# Nanobody mutations at the interface with glycine cleavage system H protein

The target was the bacterial glycine cleavage system H protein: MQIPEDLRYAQNHEWLRQTGDTVRLGISDFAQDALGDIVFVDLPEVGTSFSAGDTFGEVESTKSVSDVYCPIDATVSAVNGALDDAPELINADPYGEGWFIELTPGDGATLDGLMDAAAYREYTE

The starting nanobody, numbered sequentially along its chain, was: EVQLVESGGGTVQPGGSLRLSCEVSGTGIRILKMGWDRQAPGKQRELVATIRRGGRTKYADSVKGRFAISRDKDKNTVYLEMNNLKPEDTAVYYCDVYVRSYVTGEFFDSWGQGTQVTVSS

Predicted structure:
Amino acid sequence: MQIPEDLRYAQNHEWLRQTGDTVRLGISDFAQDALGDIVFVDLPEVGTSFSAGDTFGEVESTKSVSDVYCPIDATVSAVNGALDDAPELINADPYGEGWFIELTPGDGATLDGLMDAAAYREYTE
Amino acid sequence: EVQLVESGGGTVQPGGSLRLSCEVSGTGIRILKMGWDRQAPGKQRELVATIRRGGRTKYADSVKGRFAISRDKDKNTVYLEMNNLKPEDTAVYYCDVYVRSYVTGEFFDSWGQGTQVTVSS
């Protein structure tokens, strides 16, 4: 299982990468492997705001339906439109082309409360 | 089995408005996406608008700002509000859905028979 060292991870298996003023979010290699083949994703509109712990979308796999959660207070600044036609990108490249949304963190919101790679590795063992 | 019944088509003058409706029925299905396609005479069928289960919408560039898609979750009904209609909007409009069967686990598309929209002076 790949667990990139430069990311932060939530308990529900979302990864977060901060790039400048925005945070990119997807699901981990562990999560996509557990879900199996992903056939459909349901992601929010740009401009939608979430509180930490809110569900922001759904993933449909051949095995199951799973919610995905926003682990910080934030507003959606971008959505990965490629997943509308190619949801299998999540299985093939979960940390790259398989990203879900970009977020602008709310005032005072940080990634400091999330797991680093070492903590996440232990959490998934 | 999924059934789709479109309504609300008709003839209007340029600048007019119409509201299309599509009632979707079926047992044991999870509706993931609903939408509208259209086909004008002599043209290929094109996507007009979609709405996903969570409410996210997409529109063809030619209708952005003029058309609005919405759904009634309680009735499995999708609507297309068409405003500022132009002669180039003349087409047969088809309701479509993308669903998952709770029984088989299969994912599939289904379409209605269409409703005519004519914009002429």

All structures and binding effects described here were inferred by computation, not observed in experiments.

## CDR1 and the target's F40

The first step was L32->F, in CDR1, where the binder's leucine rested against the target's F40 and E60. For this variant, predicted affinity fell steeply relative to the starting design. No reliable binding pose emerged, perhaps because a rigid ring did not fit the space that leucine had filled.

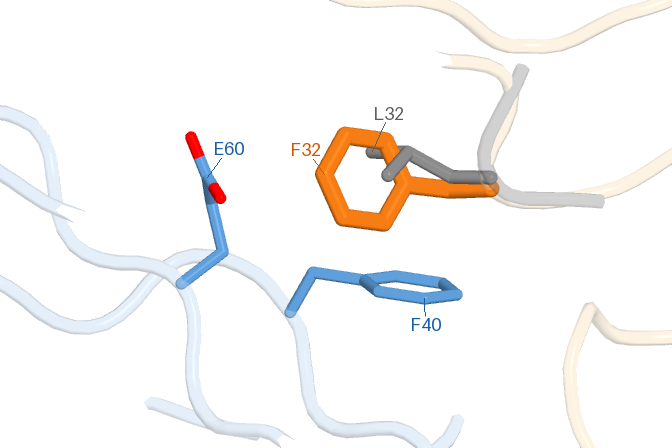
L32->F beside the target's F40 and E60, with the old side chain in gray, the new one in orange and target residues in blue. Throughout, dashed lines are the polar contacts of just the one model drawn; the discussion ignores those that don't recur across predictions.

The next step, L32->I, replaced the same leucine with its isomer. Placed in the starting design, it shifted predicted binding very unfavorably. The pose was again uncertain. Isoleucine is similar in size and hydrophobicity but branches nearer the backbone, which suggested that shape mattered here.

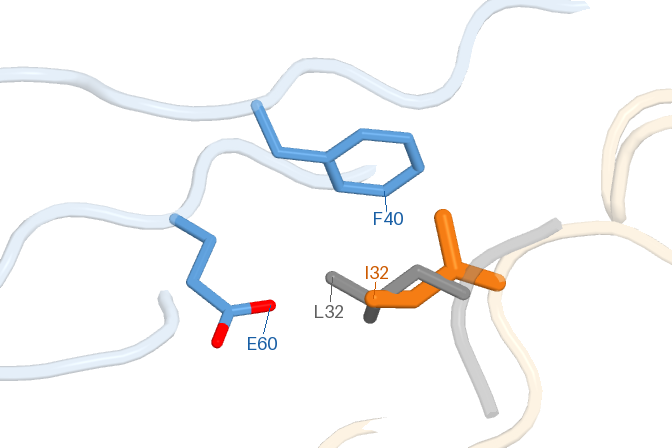
L32->I with the target's F40 and E60.

## The acidic surface facing CDR1 and CDR2

The mutations R30->K/G54->S/K58->R were made together. In CDR1, R30 formed salt bridges with the target's E58 and E60 and touched V65. In CDR2, the backbone of G54 hydrogen-bonded to the target's D42, and K58 paired with D84. The prediction was that binding went up, and this variant became the current lead.

K30 kept both salt bridges but left V65. S54 retained the backbone bond and added hydrogen bonds to D42 and the L43 backbone, while R58 reached both D84 and D85. The binder's R53 also gained a backbone bond to D42. The richer polar network plausibly helped, although no single mutation could be credited.

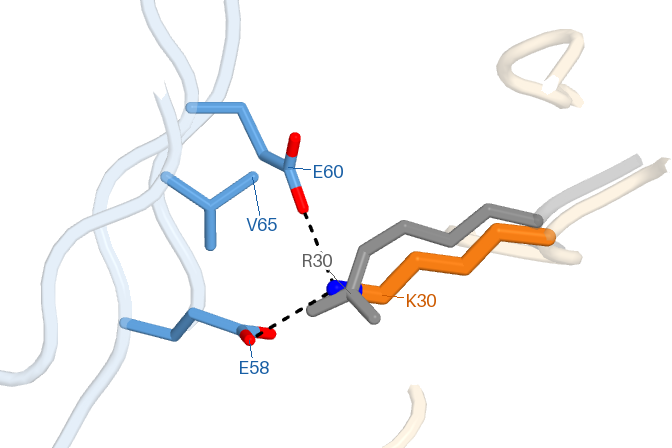
R30->K with the target's E58, E60 and V65.

S54->R then replaced the new serine, which bonded to the target's D42 and L43. Predicted affinity stayed about level, and the current lead was retained. R54 kept the backbone bond to D42, lay against the target's D42, F56 and G57, and formed a salt bridge with D67. However, the serine's other hydrogen bonds disappeared, as did those from the binder's R53 to D42 and its R56 to L43. Gains and losses may have cancelled.

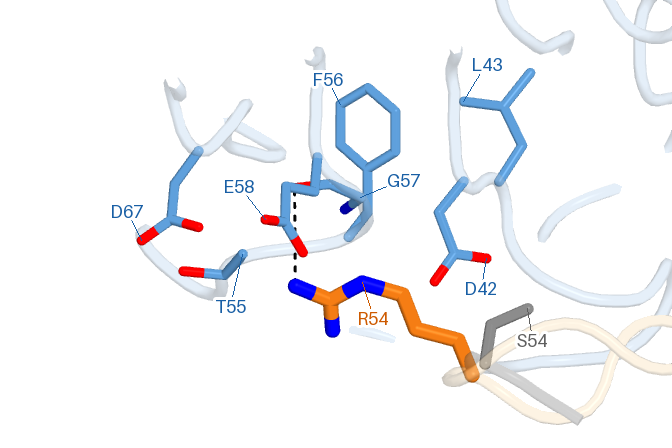
S54->R among the target's D42, L43, F56, G57, E58 and D67.

R52->H altered a CDR2 arginine that lay against the target's F40, D42 and D84 and formed a salt bridge with D84. In the current lead, this mutation was strongly unfavorable for modelled binding. No dependable pose was found. Histidine is shorter and mostly uncharged at neutral pH, so it probably could not both cover F40 and pair with the aspartate.

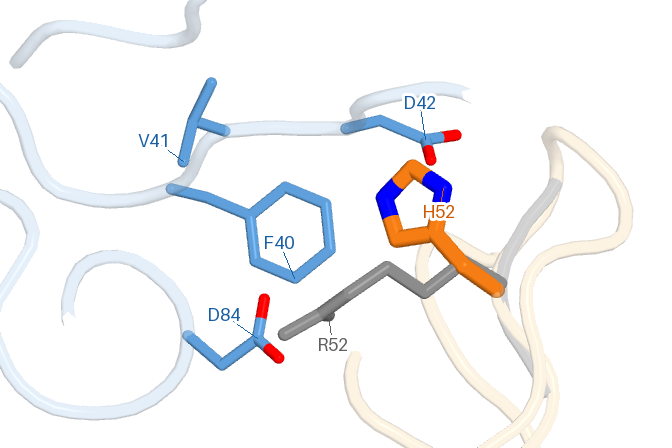
R52->H, overlaid on the lead's pose, with the target's F40, V41, D42 and D84.

## Around the target's E60

In CDR3, R100->Y replaced an arginine that paired with the target's E60 and hydrogen-bonded to the S61 backbone. The forecast was for much weaker binding. The variant could not be placed with confidence. Tyrosine can donate a hydrogen bond but has no positive charge, which this acidic site probably required.

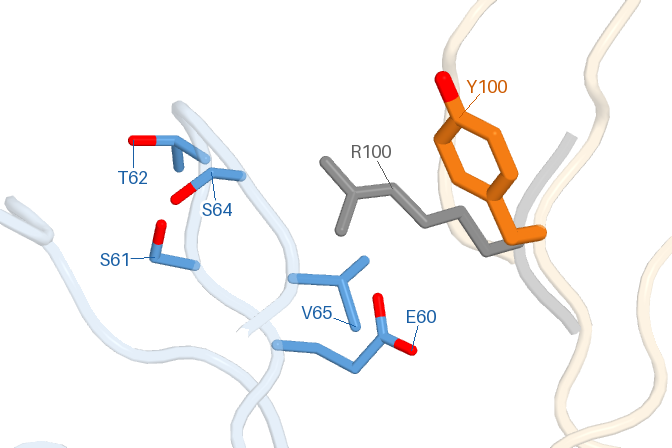
R100->Y, overlaid on the lead's pose, near the target's E60, S61 and T62.

L32->M offered a flexible, unbranched chain in place of the binder's leucine against the target's F40 and E60. Computed affinity dropped far below that of the current lead. The pose was unresolved, as it had been with phenylalanine and isoleucine. Hydrophobicity alone seemed insufficient, and leucine's particular shape was the likelier requirement.

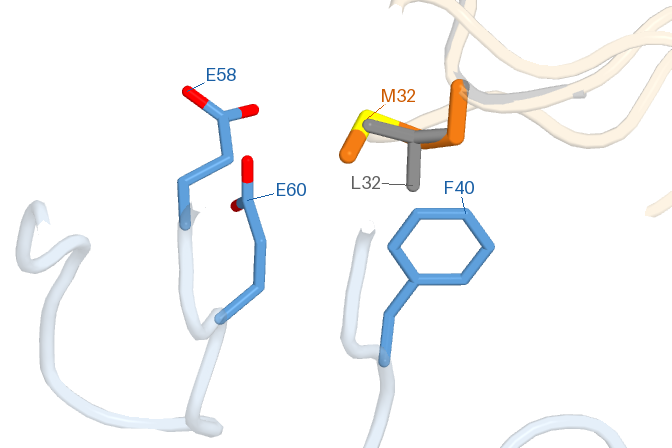
L32->M with the target's F40, E58 and E60.

## CDR2 and the region around the target's D84

R56->W changed a binder arginine that bonded to the target's L43 backbone, lay along P44, E45 and V79, and paired with D84. Introduced into the current lead, it weakened predicted binding greatly. W56 touched L43, V79 and G81 but could not supply the salt bridge. The binder's K33 picked up D84, while its R53 lost the bonds to the target's D42 and E58. Aromatic packing apparently did not compensate for the lost charge and the disturbance to the loop.

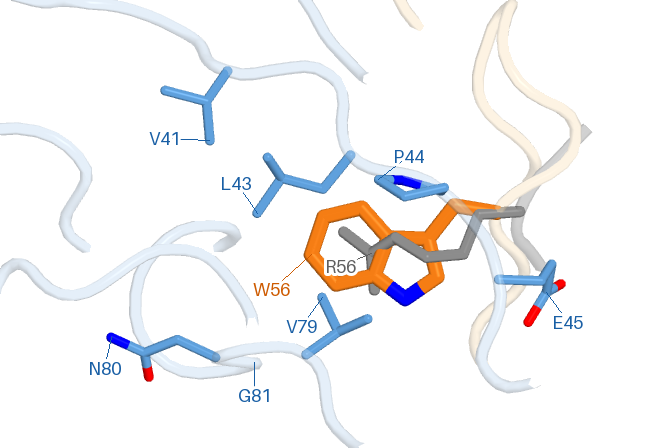
R56->W near the target's L43, P44, E45, V79 and G81.

R52->K exchanged the binder arginine that contacted the target's F40, D42 and D84 for lysine. Here the prediction was stronger binding, and the mutation entered the current lead. K52 preserved the packing on F40 and D42 and the D84 salt bridge, and it hydrogen-bonded to the V41 backbone, although the binder's R56 lost its bond to L43. Unlike histidine, lysine kept a positive charge on a long chain, and its smaller tip may have fitted more easily than arginine's.

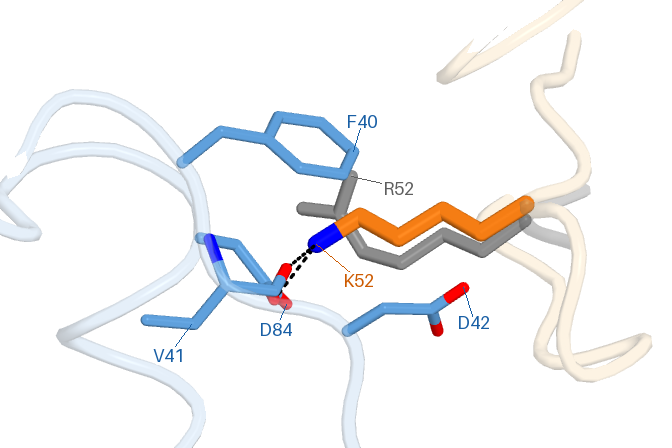
R52->K with the target's F40, V41, D42 and D84.

## The target's E58 and E60

K30->S shortened the CDR1 residue that bridged the target's E58 and E60. The variant's expected affinity fell sharply relative to the current lead. S30 made no persistent contact with the target. Since both arginine and lysine had engaged these glutamates, the position appeared to need reach and positive charge.

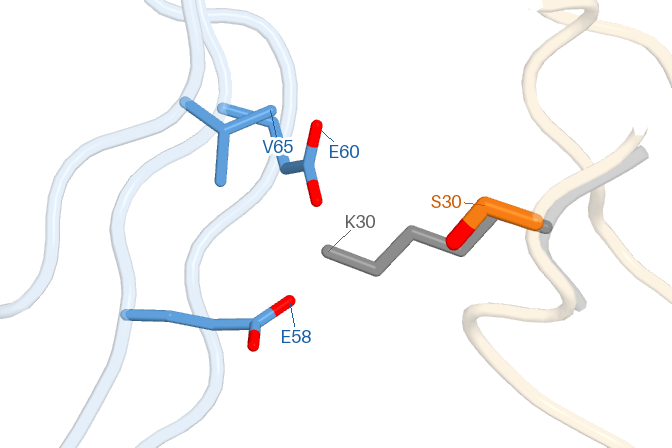
K30->S with the target's E58, E60 and V65.

## Across the three loops

K33->Y/R58->Y/R100->Y put a tyrosine in each CDR. The binder's K33 had rested on the target's F40, R58 now paired only with D85, and R100 engaged E60 and the backbone of S61 and T62. Together, the mutations shifted modelled binding heavily for the worse. No credible pose remained after three positive charges were withdrawn from an acidic surface. R100->Y had been damaging alone, so the effects of the other two could not be judged.

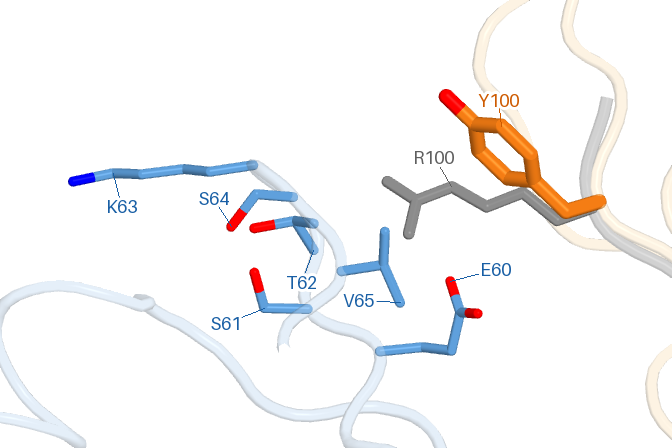
R100->Y, overlaid on the lead's pose, beside the target's E60, S61, T62 and V65.

L32->F/K52->Y/F107->D also spanned all three loops. The binder's L32 touched the target's F40 and E60, K52 contacted F40, V41, D42 and D84, and F107 in CDR3 lay on V39 and E60. Binding was predicted to be far weaker. The complex had no well-defined pose. L32->F could have accounted for this alone, though losing the lysine and placing an aspartate near E60 may have contributed.

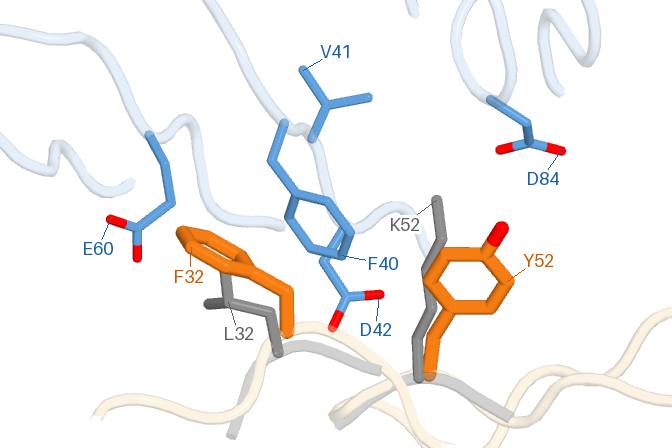
K52->Y and L32->F, overlaid on the lead's pose, with the target's F40, V41, D42, E60 and D84.

## CDR2 at the target's D42

S54->R was tried again, now alongside K52, with the serine still bonded to the target's D42 and L43. Predicted affinity rose, and the variant became the current lead. R54 kept the backbone bond to D42, packed against the target's D42, L43 and G57, and formed salt bridges with D42 and E58. The binder's R56 gained packing on L43, P44 and V79. In exchange, the binder's K52 left D42, its R53 lost the E58 salt bridge, and its T57 lost a backbone bond to E45.

The background differed from the earlier attempt only at position 52. Lysine there may have let R54 settle between the target's D42 and E58 instead of reaching for D67.

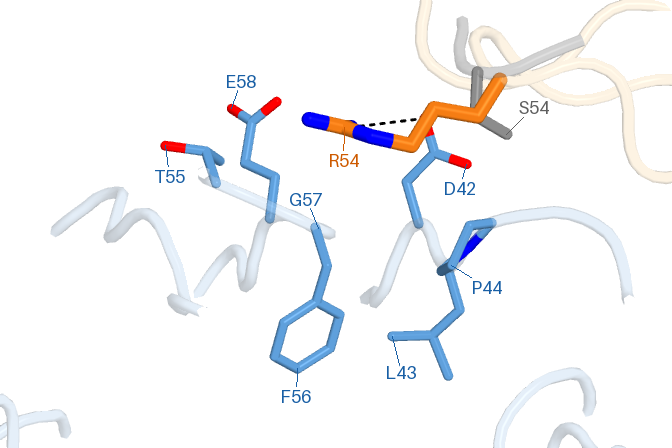
S54->R among the target's D42, L43, P44, F56, G57 and E58.

## The target's F40 and the neighboring E45 loop

In L32->Y/K52->H/G55->K, two binder residues resting on the target's F40 were replaced: L32, which also touched E60, and K52, which also bonded to V41 and D84. The third, G55 in CDR2, only grazed the target's E45. Placed in the current lead, this set was highly unfavorable for predicted binding. No trustworthy pose was obtained, consistent with the earlier results for histidine at 52 and for replacing L32. The effect of G55->K could not be separated.

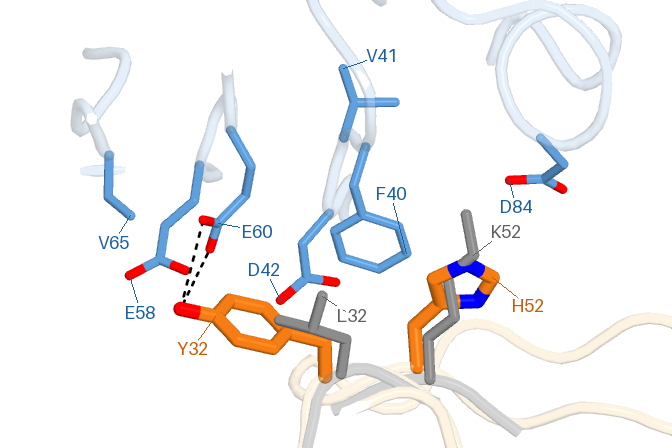
K52->H and L32->Y near the target's F40, V41, D42, E60 and D84.

L32->W/K52->Y/R58->Y put aromatic rings at the same two positions facing the target's F40 and removed the binder arginine paired with D85. The computed verdict was a large fall in binding. The variant found no clear pose. Crowding around F40 and the loss of two salt bridges were both plausible causes.

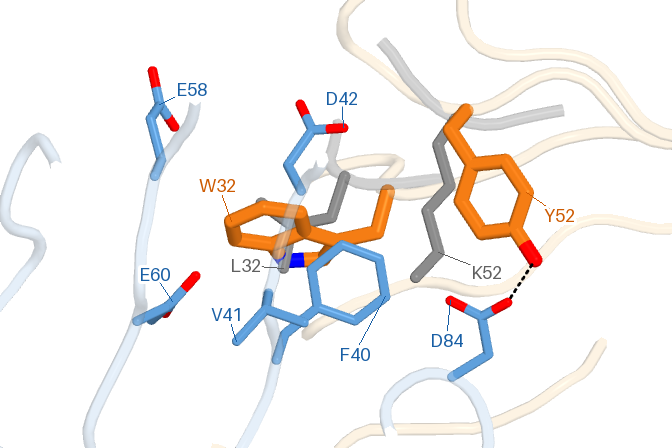
K52->Y and L32->W with the target's F40, V41, D42, E60 and D84.

G55->K/R56->Y/R58->S was confined to CDR2. The binder's G55 was in marginal contact with the target's E45, R56 lay along L43, P44, E45 and V79 while pairing with D84, and R58 paired with D85. Predicted affinity fell far below that of the current lead. The binding mode was left uncertain. The added lysine apparently could not replace two well-placed arginines, and losing glycine may also have strained the loop.

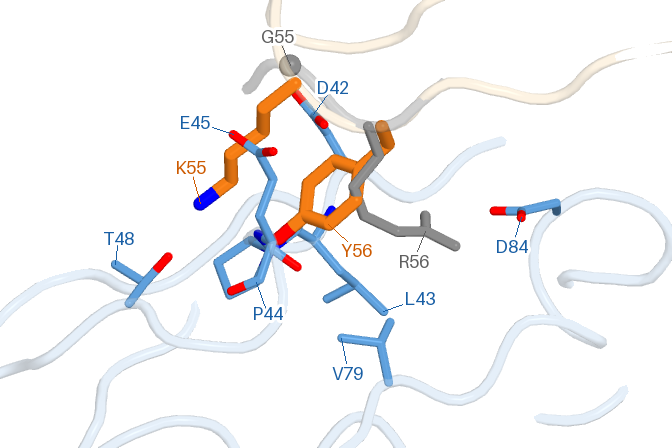
R56->Y and G55->K, overlaid on the lead's pose, near the target's L43, P44, E45, V79 and D84.

## What the target asked of a binder

The best design carried R30->K/R52->K/G54->R/K58->R. It had a confidently modelled interface and was predicted to bind far better than the starting design.

Its sequence was: EVQLVESGGGTVQPGGSLRLSCEVSGTGIKILKMGWDRQAPGKQRELVATIKRRGRTRYADSVKGRFAISRDKDKNTVYLEMNNLKPEDTAVYYCDVYVRSYVTGEFFDSWGQGTQVTVSS

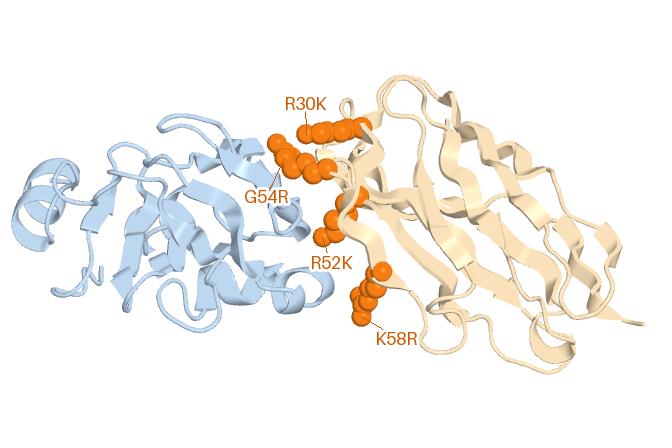
The whole final complex, with the target in pale blue, the binder in pale orange and the side chains that differ from the start as orange spheres.

The predictions favored a small nonpolar core surrounded by long, positively charged side chains. The binder's L32, K33, K52 and Y98 covered the target's F40, and its F107 lay on V39 and E60. Leucine was preferred at 32, whereas K33, Y98 and F107 were never tested individually.

Around this core, the models favored lysine at binder position 30 for the target's E58 and E60, and arginine at 100 for E60 and the adjacent backbone. In CDR2, they favored lysine at 52 and arginine at 56 for D84, and arginine at 54 for D42 and E58 once K52 was present. Arginine at 58 reached D85, although its benefit was not isolated.

The predictions argued against replacing L32, even conservatively, and against exchanging the charged residues at 30, 52, 56 or 100 for short or aromatic ones. Every predicted gain kept the existing positive charges while adjusting or adding polar side chains facing the target's carboxylates.